Designing a minibinder against sporulation protein YqfC

A tyrosine at the end of a strand is the landmark of this site on YqfC, a sporulation protein from Bacillota. Its ring offers a broad surface to lean on, while its hydroxyl and backbone can form hydrogen bonds. The binder facing it is a helical protein of 94 residues.

Target sequence: MLLIDKNQLFVKDYKEILMMDQNLFKIQMDQYCLCVRGEKLEIYYYDQNEIRLNGHVKVIEYDENRV

Starting binder sequence: DKMARVAERMIREYEEELAGMSSSEAKDVAKFAIEVAKIIRDKMKAAKSQRSKNRFAQYLWNLSNAYSDAMANPGKYAEFFKTARKIKELALNN

The two are predicted to dock like this:
Amino acid sequence: MLLIDKNQLFVKDYKEILMMDQNLFKIQMDQYCLCVRGEKLEIYYYDQNEIRLNGHVKVIEYDENRV
Amino acid sequence: DKMARVAERMIREYEEELAGMSSSEAKDVAKFAIEVAKIIRDKMKAAKSQRSKNRFAQYLWNLSNAYSDAMANPGKYAEFFKTARKIKELALNN
Repeated sequence: MLLIDKNQLFVKDYKEILMMDQNLFKIQMDQYCLCVRGEKLEIYYYDQNEIRLNGHVKVIEYDENRV
Repeated sequence: DKMARVAERMIREYEEELAGMSSSEAKDVAKFAIEVAKIIRDKMKAAKSQRSKNRFAQYLWNLSNAYSDAMANPGKYAEFFKTARKIKELALNN
């Protein structure tokens, strides 16, 4: 599940963190890769099932892993 | 732990960059970043509470940003060492 608010991004049921940067955040989900582009992105909470980011989210791209 | 795997990846990437560096000043930055990242990784693996794991993840994120800023601008090497030393002390003291 993905929840986006102006300055926050909540990602639930993620599988792996692929890239972690203040401008680009990549997450492997079960069947797709989530690519988040923004500014001043930072993690303020994570566990094995959920990630929560602060920052300005500008673009979100969804790529199917098998396509 | 998924964040500990991120720390492992950062360490490998920094080590590869270090091997290709010719500047002794850039090497010193990379060597210290690797040292601090290893401390954070080990603390993440040992942490028993989720609150501690989240704190170490924030330290790792701050280290990554400071390193990237220094690699983009050598005028920030002194700032990097100041920031990274603070992160190291915070990580060691929980």

All structures and binding outcomes here come from a predictive model, not from measurement. Each candidate adds a mutation to the baseline, meaning the best binder so far. Target residues are always labelled as the target's, and all other residues belong to the binder.

The first candidate carries E13R, and predicted binding is unchanged. Neither glutamate nor arginine at this helix 1 position keeps a steady hold on the target. Elsewhere, Trp61 loses a hydrogen bond to the backbone of target Leu41. The starting design remains the baseline.

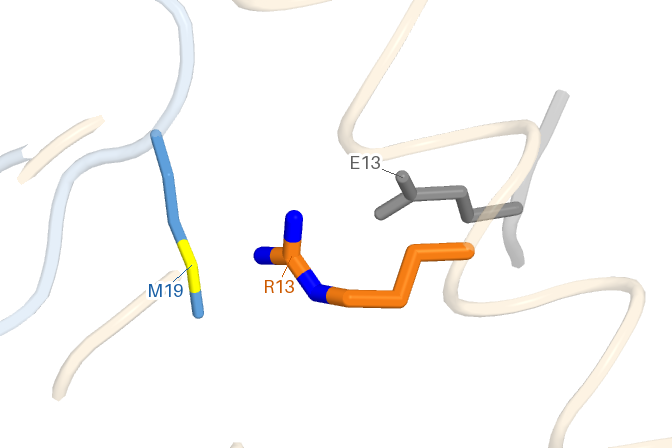
E13R is shown near target Met19, with the old side chain in gray, the new one in orange and the target in blue. In every panel, a dashed line is a polar contact in that particular model; the text follows the consensus of the predictions, so the two can differ.

With W61M, the candidate scores above the baseline. Trp61, on helix 3, lies against a largely hydrophobic patch that includes target Met20, Phe25, Leu41 and Ile43, and it hydrogen bonds to the backbone of that leucine. Methionine gives up the bond and covers less of the patch, though it still meets target Met20 and Phe25, while Met3 now reaches target Ile43. A slimmer, flexible chain may fit here more easily than a rigid double ring. W61M is carried forward.

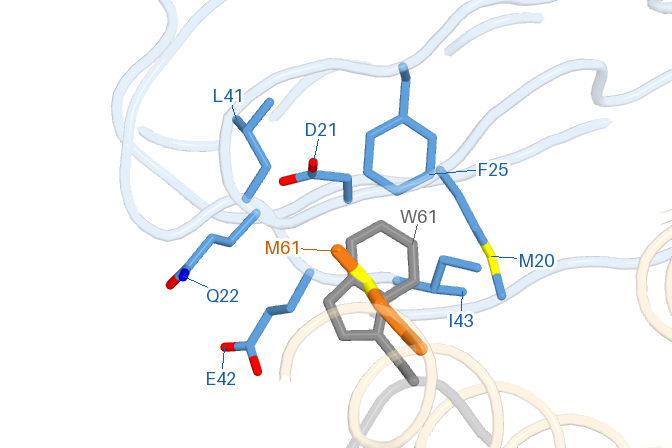
W61M is shown among target Met20, Asp21, Phe25, Leu41, Glu42 and Ile43.

M44I is predicted to be helpful. Met44, on helix 2, has no lasting contact with the target, and isoleucine only grazes the landmark tyrosine, target Tyr46. Small contacts come and go elsewhere without clearly explaining the gain. The effect may be indirect, through the binder's own packing. The baseline now includes Ile44.

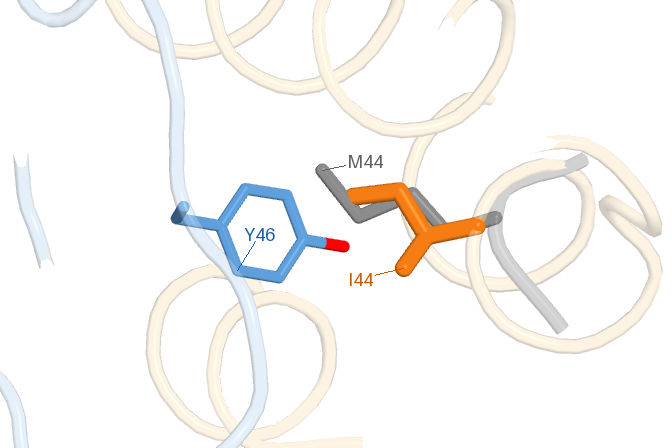
M44I is shown beside target Tyr46.

E13R is tried again on this baseline, and predicted binding is improved. Glu13 still has no steady partner, but arginine now rests against target Met19, and Arg9, a turn away, gains a salt bridge to target Glu16. Arginine's long carbon stem can suit a methionine neighbor. Since the same mutation makes no difference in the starting design, its value appears to depend on the rest of the binder. Arg13 is kept.

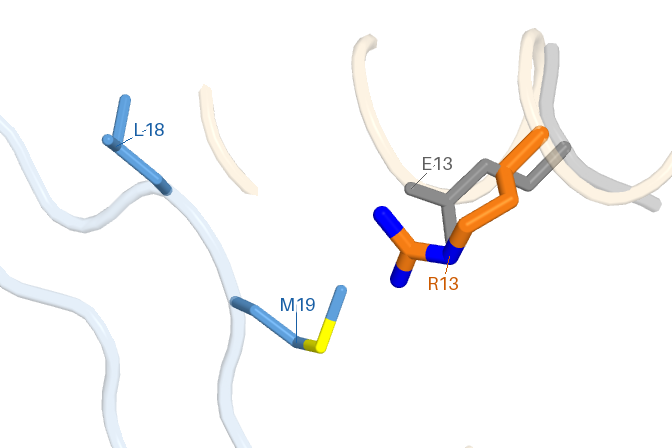
E13R is shown with target Leu18 and Met19.

The mutation N54T is predicted to be harmless, though no help. Asn54, on helix 3, touches target Tyr44 and Tyr45 and hydrogen bonds to the backbone of target Tyr46. Threonine retains only the contact with target Tyr45. New hydrogen bonds from Asp1 and Lys2 to target Gln48 may offset the loss. The baseline keeps Asn54.

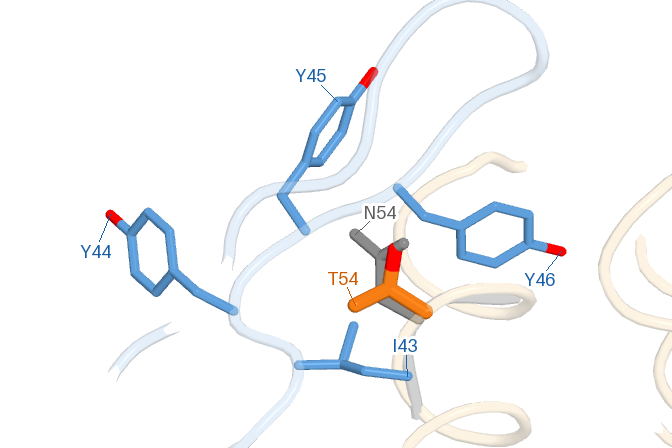
N54T is shown along target Ile43, Tyr44, Tyr45 and Tyr46.

The K53E candidate scores far below the baseline. Lysine and glutamate both lean on target Tyr46 from helix 3, but after the swap Asp1 loses its hydrogen bond and its packing with that tyrosine. One plausible reading is that a negative charge is unwelcome near Asp1 and target Asp47, and disturbs the arrangement around the ring. Lys53 stays.

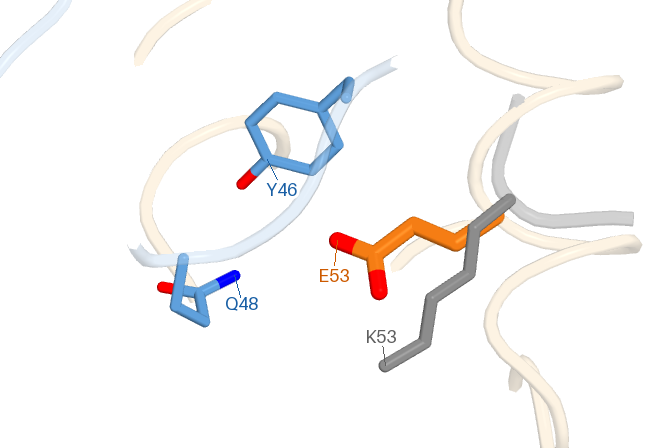
K53E is shown with target Tyr46 and Gln48.

Q58F is computed to be unfavorable. Gln58, on helix 3, only brushes target Ile43 and Tyr44, and phenylalanine makes similarly faint contact with target Glu42 and Ile43. Meanwhile Met61 parts from target Ile43. The ring seems to add hydrophobic bulk without finding a place to bury it, and the mutation is dropped.

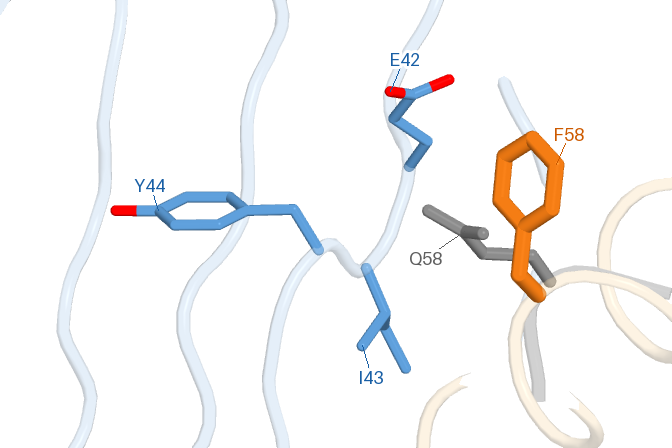
Q58F is shown near target Glu42, Ile43 and Tyr44.

Under R5M, predicted binding is sharply reduced. Arg5, on helix 1, lies along target Glu16 and forms a salt bridge with it. Methionine is long but uncharged and finds no stable contact, and Arg13 also loses touch with target Met19. The missing charge pair is the likely cause, and the baseline retains Arg5.

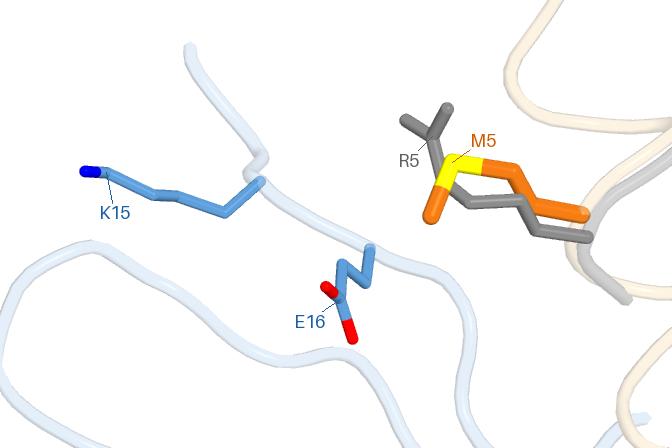
R5M is shown with target Lys15 and Glu16.

V6L scores level with the baseline. Val6, on helix 1, sits against target Ile17 and Met20, and leucine keeps both while also reaching target Leu18. This hydrophobic spot apparently accepts either size, with no reward for the extra contact. Valine remains.

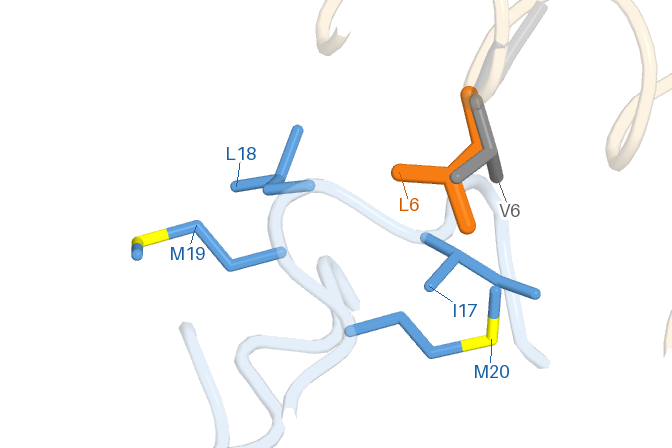
V6L is shown against target Ile17, Leu18, Met19 and Met20.

K2T is predicted to be very harmful. From the start of helix 1, Lys2 hydrogen bonds to the backbones of target Tyr14, Lys15 and Gln48. Threonine makes a hydrogen bond to target Tyr14 and touches target Ile17 and Tyr46, but the wider network disappears, as do contacts made by Arg13 and Met61. Lysine's reach and charged tip probably let it link backbone oxygens from separate stretches of the target, which a short side chain cannot do. Lys2 is retained.

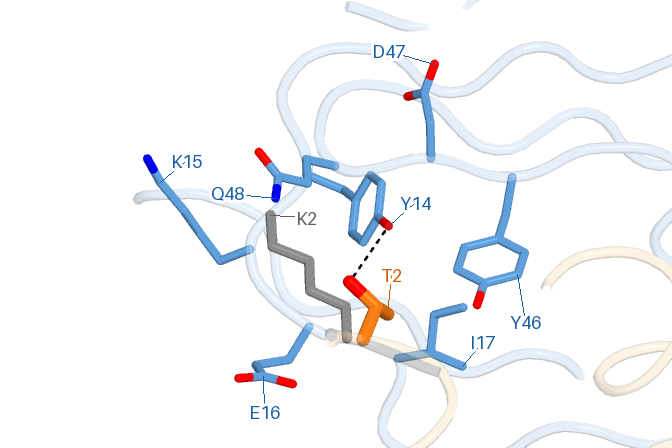
K2T is shown among target Tyr14, Lys15, Ile17, Tyr46 and Gln48.

The candidate with N65D scores below the baseline. Asn65, on helix 3, touches target Gln22 and hydrogen bonds to its backbone. Aspartate preserves both interactions but brings a negative charge close to target Asp21. Because the shape hardly changes, repulsion is the simplest explanation. The baseline keeps its asparagine.

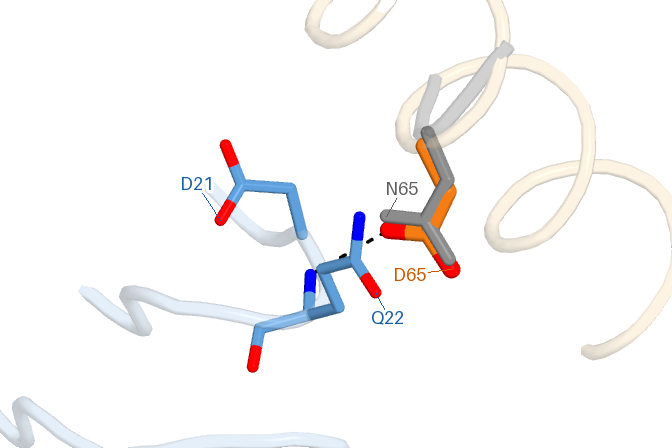
N65D is shown beside target Asp21 and Gln22.

R9G is computed to be strongly unfavorable. Arg9, on helix 1, forms a salt bridge with target Glu16, hydrogen bonds to the backbone of target Ile17 and rests on target Leu18. Glycine does none of this, and Arg13 slips off target Met19. Glycine also tends to destabilize helices, which may add to the cost. Arg9 stays in place.

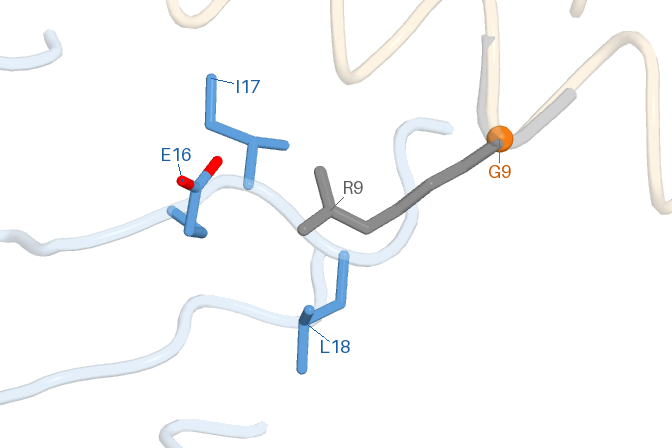
R9G is shown with target Glu16, Ile17 and Leu18.

With M61Q, predicted binding is improved. Like methionine, glutamine at this helix 3 position lies against target Met20, Phe25, Glu42 and Ile43, but its amide adds hydrogen bonds to the backbones of target Leu41 and Ile43. Ser68 also gains a hydrogen bond to target Asp21. Tryptophan offers a backbone bond with much bulk, and methionine a slim shape without the bond, so glutamine may do better by combining the useful features of each. Gln61 joins the baseline.

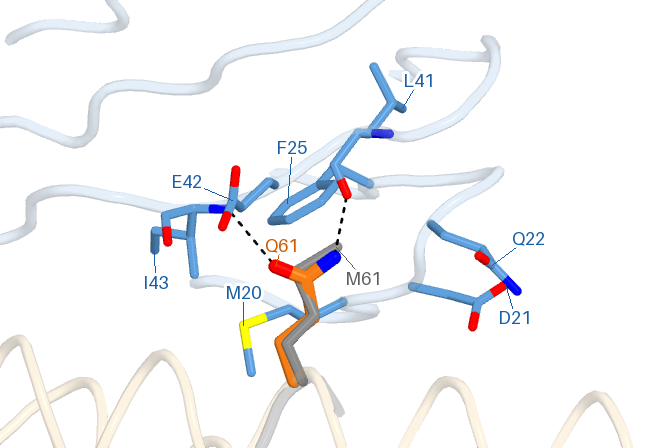
M61Q is shown among target Met20, Phe25, Leu41, Glu42 and Ile43.

D69W leaves predicted binding unchanged. Asp69, farther along helix 3, hydrogen bonds to target Gln22, whereas tryptophan makes no persistent contact. A bond at the rim of an interface competes with water, so this one may be worth little. The mutation is not carried forward.

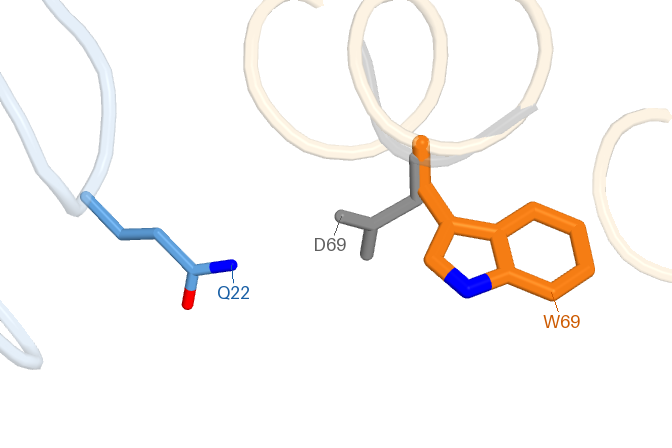
D69W is shown near target Gln22.

The L60F candidate scores far below the baseline. Both side chains meet target Met20 from helix 3, but the neighbors suffer with phenylalanine. Gln61 loses its contact with target Phe25 and its bond to the backbone of target Leu41, and Ser64 loses its bond to the backbone of target Met20. The larger ring probably wedges this part of the interface apart. Leu60 remains.

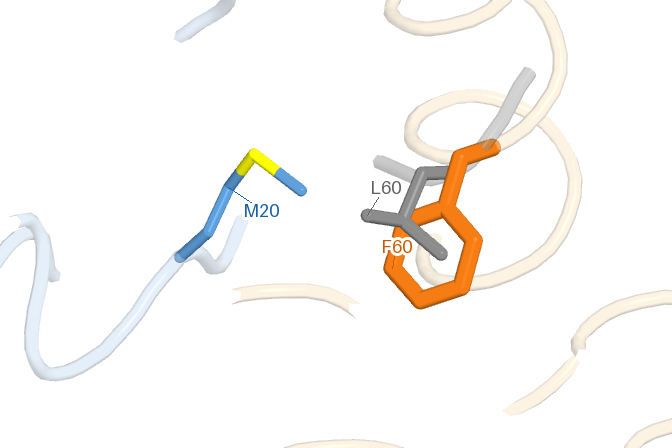
L60F is shown against target Met20.

S68N is computed to be neutral. Serine and asparagine both hydrogen bond to target Asp21 from helix 3, which suggests that either small polar group will serve. Minor contact shifts elsewhere have no evident net effect, and Ser68 stays.

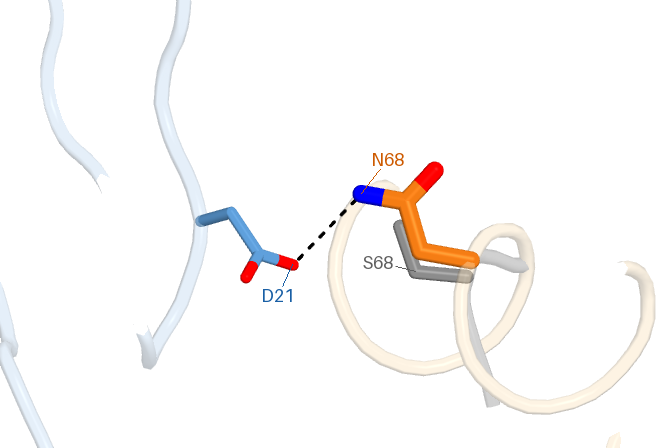
S68N is shown beside target Asp21.

The best design overall carries E13R, M44I and W61Q, the last by way of methionine. It scores far above the starting design, and its interface is predicted with confidence.

Final binder sequence: DKMARVAERMIRRYEEELAGMSSSEAKDVAKFAIEVAKIIRDKIKAAKSQRSKNRFAQYLQNLSNAYSDAMANPGKYAEFFKTARKIKELALNN

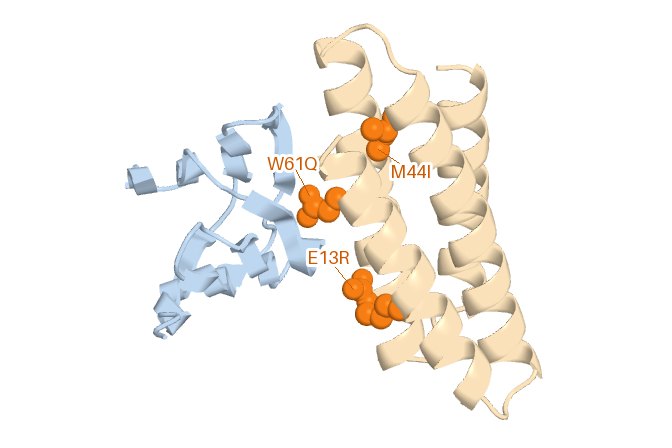
The final complex is shown with the target in pale blue, the binder in pale orange, and the changed side chains Arg13, Ile44 and Gln61 as orange spheres.

On helix 1, the predictions favor long, positively charged side chains: Lys2 to reach the target's backbone, Arg5 and Arg9 to pair with target Glu16, and, in a suitable background, Arg13 to lie against target Met19. Position 6 accepts valine or leucine. Around target Tyr46 they favor Lys53, with Ile44 at the fringe, while Asp1, Met3 and Ala57 also touch that tyrosine but are untested. At the patch around target Met20, they favor leucine at position 60 and, at 61, a slim side chain that can hydrogen bond to the target's backbone. Positions 54, 68 and 69 tolerate the substitutions tried.

The changes predicted to weaken binding, and so to avoid, are shortening or neutralizing the basic residues at 2, 5 and 9, placing a negative charge at 53 or 65, and putting bulky aromatic rings at 58, 60 or 61.